# Fitting a minibinder to a Streptomyces SRPBCC family protein

The surface to be covered on our target, an SRPBCC family protein from Streptomyces, centres on a helical stretch. It is rich in leucines and aromatic side chains, carries arginines at one end, and is flanked by strands and loops.

Target sequence: MSSLIQHYKIECSPEKIWLLLEDGRRYLAAVMGSAPAQISAEWPQTGSTAHHGVTIGPVRSSALTVVRHSLAPRELRMEVRAGSLGTLGLDLDVRPWGDAALVTVQEYPLSPQGLYSFAQSLPLMLLLRGRHRGVLFEAEQSQLTRVQP

Our minibinder has 90 residues and three helices.

Starting sequence: MLDLDDFDDEFREFIGRFDEFMDLAFRLKRYYENREDGGLSEEEARRIERRLRELKDRLLDFFDGAPEEYDEYFELFGAFFLAQFLARAQ

In silico complex, binder last:
């Protein structure tokens, strides 16, 4: 209902995109603006958590991200608990599209009901939208991050 | 920091709608938190809620249709309005 949904065709395989998501320190640093202070060793398995900041210009807030569902290399559903910025659902869906991937990023407020929750979450939703676009297209041009010849 | 002259007319209209949304959202929040004090009648609160739903729909439509060139604007705008929201929410 009150959600932002974006679709990106990324010229790399779903597995390469999933390698980006598996590198939780790099992924969260890129998307949230700061590297996590603590992140589960099993990230991004279901139940994984990360304690990190959210940085938007001069504004900084702390957050806890919880992985609610993870099915590699297709689905990652996260809950971002950002304190005064509210709680946000963040879902990524990765589907094959020939040699490319279709990545769907959906953001939605999870805070208690009402239009106040929308006003609270919207700045964060906008920021994450732009940062996800940037991070996904950079993955298209980078080498695999999990390299061990 | 934020200079409205750097934005086109369409984005400036969006800024105005978001600003109105913020103002009305805080007025409605105070109404529900301070019902005993009054300030707004129940009818006024319903009218504000209806306006907020209209503004929300227009804001979401703008975001869904916004070209990627607006991402930089959204980052700057988001930071500005986040600071305003936090200042009001103390």
């Amino acid at each position: 209902m009150s959600s932002l949904i974006q679709h990106y065709k990324i010229e790399c395989s779903p597995e390469k995109i999933w390698l980006l998501l598996e590198d939780g320190r790099r992924y969260l640093a890129a998307v949230m603006g700061s590297a996590p202070a603590q992140i589960s060793a099993e990230w991004p398995q279901t139940g994984s958590t990360a304690h990190h900041g959210v940085t938007i210009g001069p504004v900084r807030s702390s957050a806890l991200t919880v992985v609610r569902h993870s099915l590699a290399p297709r689905e990652l559903r996260m809950e971002v608990r950002a304190g005064s910025l509210g709680t946000l659902g963040l879902d990524l869906d990765v589907r094959p599209w020939g040699d490319a991937a279709l990545v769907t990023v959906q953001e939605y407020p999870l805070s208690p009901q009402g239009l106040y929750s929308f006003a609270q979450s919207l700045p964060l939703m906008l920021l994450l939208r732009g940062r996800h676009r940037g991070v996904l297209f950079e993955a298209e041009q980078s080498q695999l991050t999990r390299v061990q010849p | 920091m934020l200079d409205l002259d750097d934005f086109d007319d369409e984005f400036r209209e969006f800024i105005g709608r978001f600003d109105e949304f913020m103002d009305l959202a805080f007025r409605l929040k105070r109404y529900y938190e301070n019902r005993e004090d009054g300030g707004l009648s129940e009818e006024e609160a319903r009218r504000i809620e209806r306006r907020l739903r209209e503004l929300k729909d227009r804001l979401l439509d703008f975001f869904d249709g916004a070209p990627e060139e607006y991402d930089e604007y959204f980052e700057l705008f988001g930071a500005f309005f986040l600071a305003q929201f936090l200042a009001r929410a103390q």

Every structure and every change in binding here is a computed prediction, unconfirmed by measurement. Each round mutates the current lead, the best design so far, and is judged against it.

## The binder's tip and the target's aromatic patch

Problem 1. If the binder carried M1G, would it bind more strongly?

Solution. No, predicted binding stays about the same. Neither methionine nor glycine at the binder's tip makes steady contact with the target, so the starting design remains the lead.

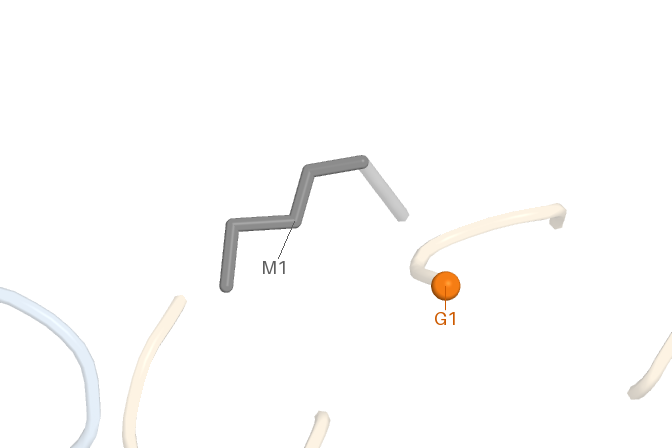
M1G, with the old side chain in gray and the new residue in orange; target residues, otherwise blue, are too distant to be drawn. The close-ups each come from a single predicted structure, whose polar contacts are dashed; the text goes by what most predictions agree on, which may be fewer bonds.

Problem 2. We need a binder at least as good as the current lead. Does K29R with K56N clear that bar?

Solution. No, it is predicted to fall short. In the lead, K29 on helix 1 rests against target Y116, while K56 on helix 2 lies along target L115 and F118 and hydrogen-bonds to S2. Asparagine may be too short for that job, but the variant cannot be placed reliably, and either mutation could be responsible.

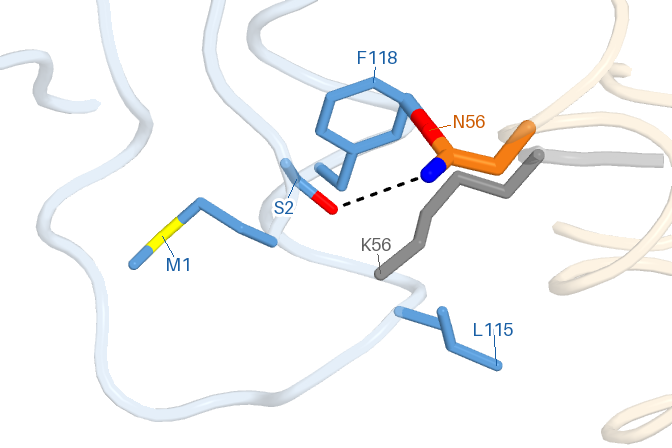
K56N beside target M1, S2, L115 and F118.

Problem 3. Does the variant with K29H and K56Q lose affinity?

Solution. No, predicted affinity is preserved, and the lead stays. H29 still meets target Y116, and Q56 keeps the hydrogen bond to target S2 and the packing with L115 and F118, although binder F18 slips off target P123. Neither site appears to require lysine's charge.

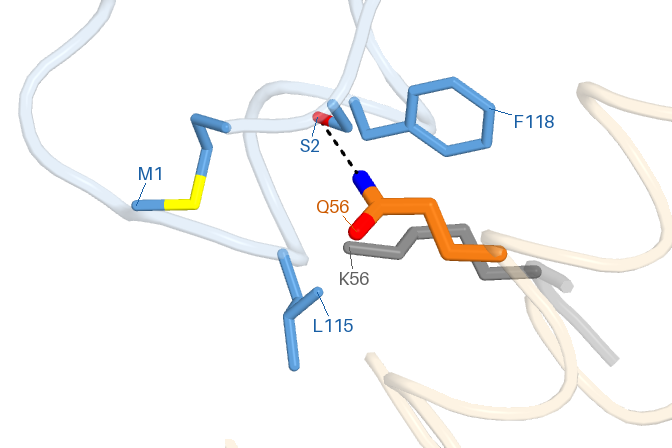
K56Q beside target M1, S2, L115 and F118.

## The central leucines and their borders

Problem 4. Can we order E49K with F63H without worrying about losing binding?

Solution. No, binding is expected to drop. On helix 2, E49 only grazes target L115, whereas F63 nestles among target L4, L122 and L126, its backbone hydrogen-bonded to R129. No dependable model of the variant complex emerges. A polar histidine among leucines is the likelier culprit, though the charge reversal may contribute.

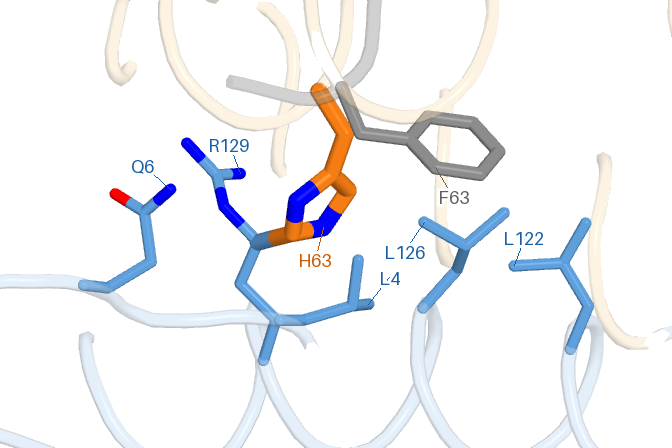
F63H with target L4, Q6, L122, L126 and R129.

Problem 5. How does E75D with L86P fare against the current lead?

Solution. It fares far worse in the prediction. On helix 3, E75 touches target L127 and forms a salt bridge with R131, while L86 covers target S84 and L85. The variant's placement is uncertain, so we can only infer that aspartate may not reach as far, or that proline, lacking a backbone amide hydrogen, distorts the helix.

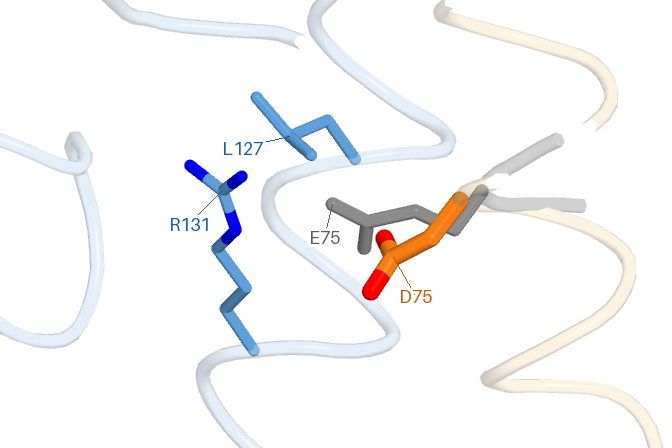
E75D with target L127 and R131.

Problem 6. Would K56Y, L60T and A79E together strengthen binding?

Solution. No, predicted binding weakens greatly. In the lead, K56 and L60 both lean on target F118, L60 also meets target L4, and A79 on helix 3 faces target I56. The variant has no trustworthy pose. A bulky ring at 56, a smaller polar residue at 60 and a charge against isoleucine could each spoil the fit.

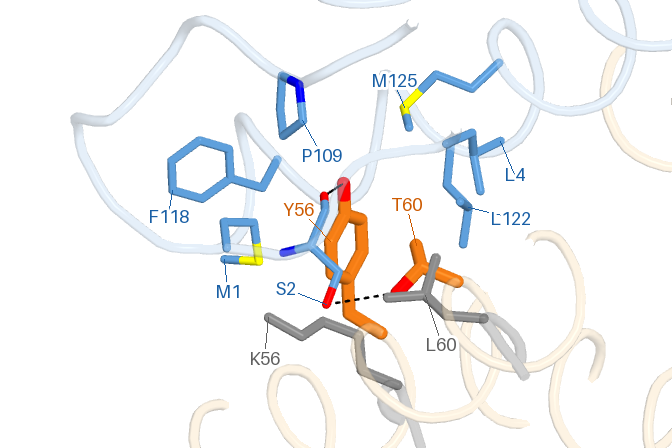
K56Y and L60T with target M1, S2, L4, P109, F118, L122 and M125.

Problem 7. Is D64N with L82A at least as good as the current lead?

Solution. Yes, it is predicted to surpass it, and both mutations carry forward. On helix 2, D64 only brushes the target strand from L4 to Q6; N64 packs against L4 and hydrogen-bonds to the backbone of target S3 and I5. An amide can donate hydrogen bonds where a carboxylate cannot, which may explain the gain.

On helix 3, A82 keeps leucine's contacts with target V59 and P123 but gives up L85. Since the mutations arrive together, neither gets sole credit.

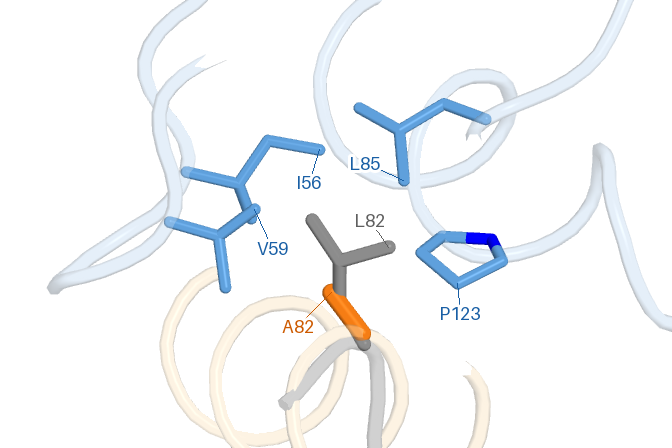
L82A with target I56, V59, L85 and P123.

## Around target Y116

Problem 8. Does K29P cost the binder affinity?

Solution. No, computed affinity holds, and the lead is unchanged. Unlike lysine, proline scarcely reaches target Y116, and binder F26 loses that ring too. Meanwhile binder F81 settles onto target A119, L122 and P123, perhaps compensating.

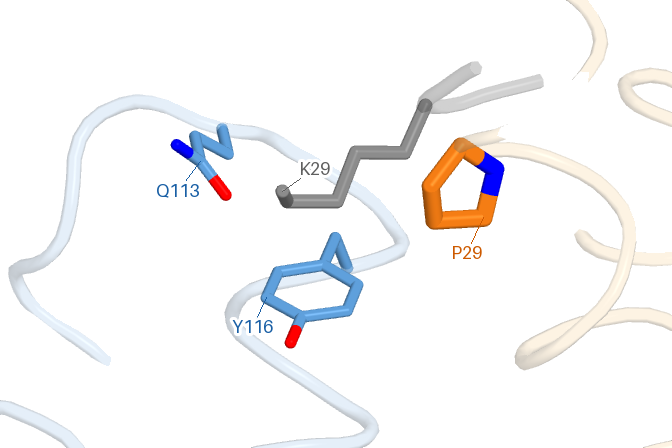
K29P near target Q113 and Y116.

Problem 9. Can we order F26V with F85V and expect to keep binding?

Solution. Yes, modelled binding holds steady, though the pair is not adopted. V26 loses phenylalanine's contact with target Y116. V85 keeps target Q120 but trades Y116 and A119 for L85 and P123, while binder M22 picks up A119. These two rings seem replaceable when packing can redistribute.

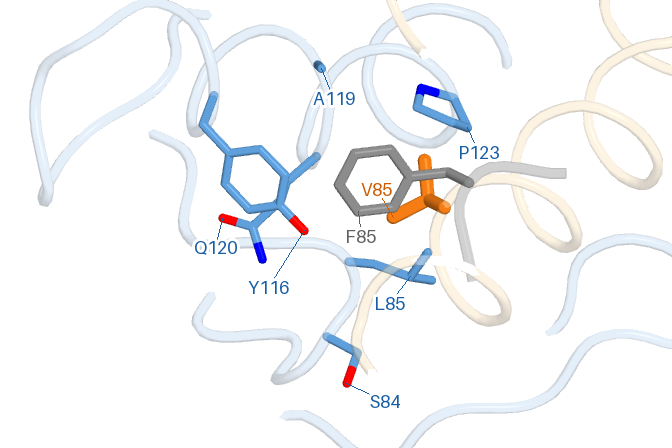
F85V with target S84, L85, Y116, A119, Q120 and P123.

## Along the target helix and out to the periphery

Problem 10. How does the combination of K29H, R53Y and F63M compare with the current lead?

Solution. It is predicted to fare better and becomes the lead. H29 and Y53 retain their predecessors' contacts with target Y116 and L115, respectively. In the outgoing lead, F63 touches only target L122 and L126; M63 also reaches L4 and restores the backbone hydrogen bond to R129. Binder F14 gains target L126 as well. Flexible, nonpolar methionine may fit these leucines better than a rigid ring, but this round does not isolate it.

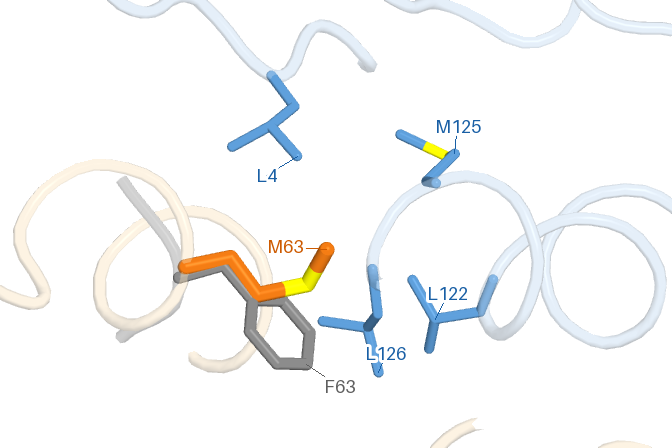
F63M among target L4, L122, M125 and L126.

Problem 11. If the binder carried E68G and L86V, would its binding get stronger?

Solution. Yes, predicted binding strengthens, and both mutations are kept. G68 gives up glutamate's salt bridge with target R133, and binder D71 loses its own bridge to that arginine. V86 holds target V59 but releases S84 and L85, while binder A82 gains target I56. These changes are mostly losses and do not explain the improvement.

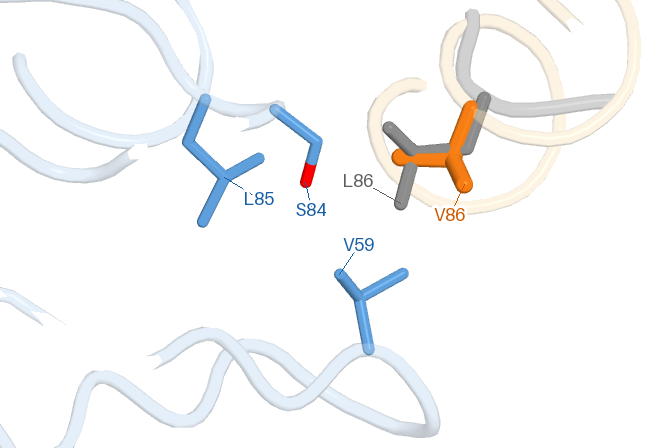
L86V with target V59, S84 and L85.

Problem 12. Does F18A clear the bar set by the current lead?

Solution. Yes, it surpasses it in the prediction and is carried forward. F18 on helix 1 presses on target L122, which alanine hardly reaches. However, binder F81 now meets target A119 and L122, and M63 adds target M125. Removing the ring may let these residues settle closer, even though hydrogen bonds from K56 to target S2 and from the M63 backbone to target R129 disappear.

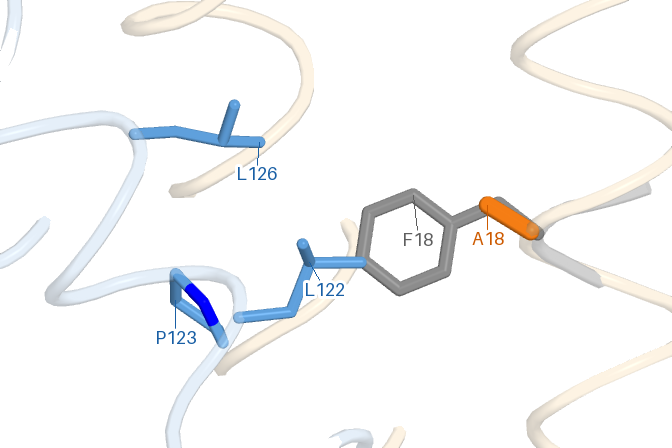
F18A with target L122, P123 and L126.

Problem 13. Does the F74W variant lose affinity?

Solution. Yes, predicted affinity falls, so F74 stays. Either ring on helix 3 lies against target L126 and R129. With tryptophan, however, binder F14, L59 and M63 lose target L126, F118 and L4, respectively. The larger ring may wedge the hydrophobic surfaces apart, outweighing the contacts gained with the target's arginines.

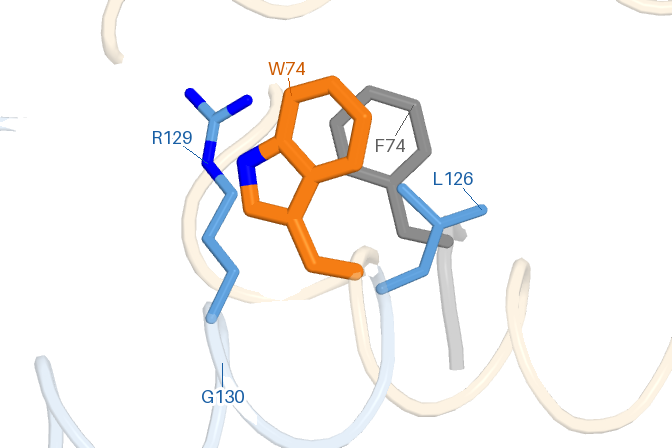
F74W with target L126, R129 and G130.

Problem 14. Can we order N34D without putting binding at risk?

Solution. Yes, binding is expected to hold steady, and the lead stays. Neither residue at this loop position steadily touches the target. The M63 backbone regains its hydrogen bond to target R129, without evident benefit.

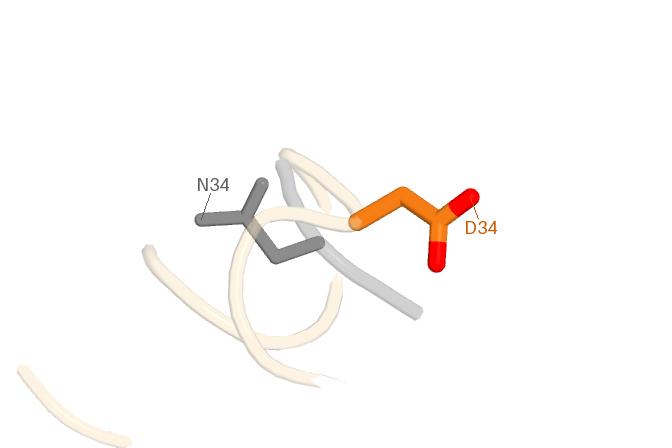
N34D, with no target residue near enough to be drawn.

Problem 15. Briefly, how does I15A with E43A fare against the current lead?

Solution. It fares about equally in the prediction and is not adopted. Position 15 on helix 1 and position 43 on helix 2 make no lasting target contact before or after, which probably explains the indifference.

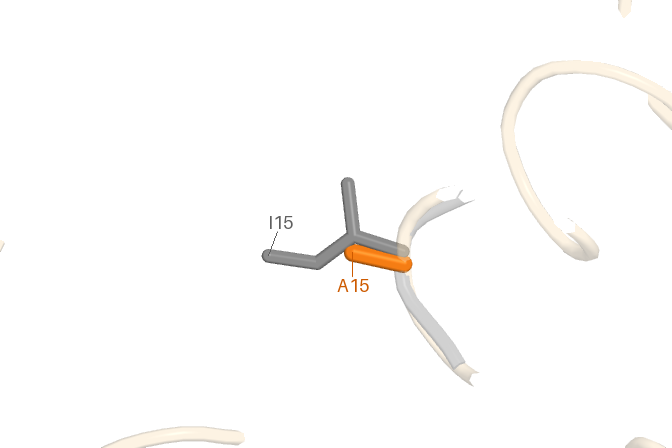
I15A, with no target residue close enough to appear.

Problem 16. Would M63E with F77M make binding stronger?

Solution. No, modelled binding weakens instead. E63 keeps target L4 and L126 and makes the backbone hydrogen bond to R129, but loses L122 and M125. Binder L59 and F81 also lose target F118 and A119, respectively. Position 77 on helix 3 only skims target L126 either way, so suspicion falls on the charge among leucines. That fits the histidine result in round 4, though neither round changes position 63 alone.

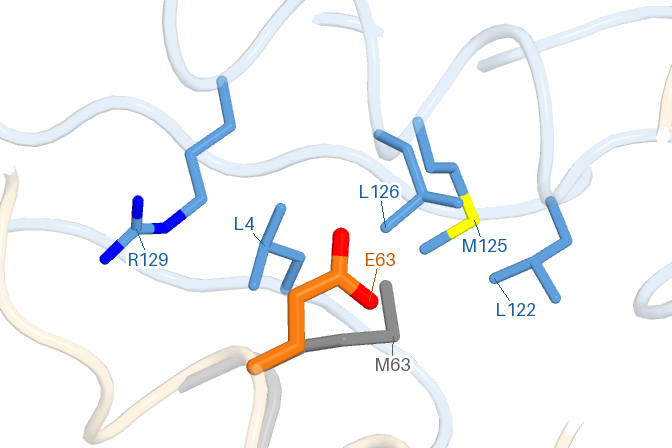
M63E with target L4, L122, M125, L126 and R129.

## The whole interface

The best design comes from round 12 and carries F18A, K29H, R53Y, F63M, D64N, E68G, L82A and L86V. It is predicted to bind far better than the start, with a confidently modelled interface.

Final sequence: MLDLDDFDDEFREFIGRADEFMDLAFRLHRYYENREDGGLSEEEARRIERRLYELKDRLLDFMNGAPGEYDEYFELFGAFFAAQFVARAQ

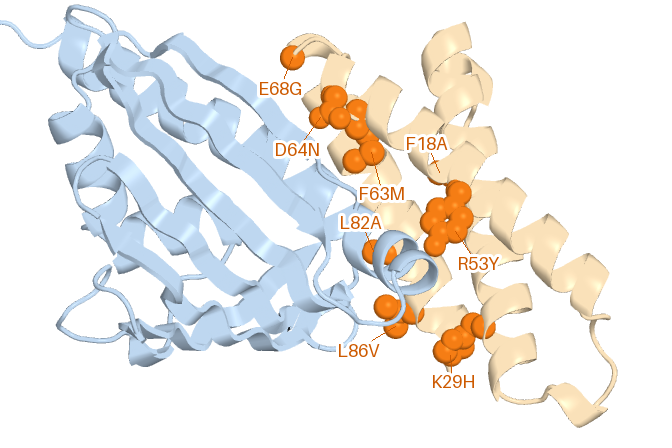
The final complex, with the target pale blue, the binder pale orange and side chains that differ from the start as orange spheres.

What does this target want? The predictions favor nonpolar cover along its helix. Binder F21, L52, Y53, K56, L59 and L60 surround target L115 and F118, while binder F14, M63, F74 and F81 cover target L122 and L126. Binder positions 26, 29 and 85, around target Y116, tolerate some variation.

At the edges, the favored designs use polar groups: an amide at binder 64 for the backbone of target S3 and I5, and acidic D71 and E75 for target R129, R131 and R133. They also carry small side chains at binder 79, 82 and 86, facing target I56 and V59, and alanine at binder 18.

The predictions argue against extra bulk at binder 74. With less certainty, because these mutations come in combinations, they also discourage polar or charged residues at 60, 63 and 79, a shorter acid at 75 and proline at 86.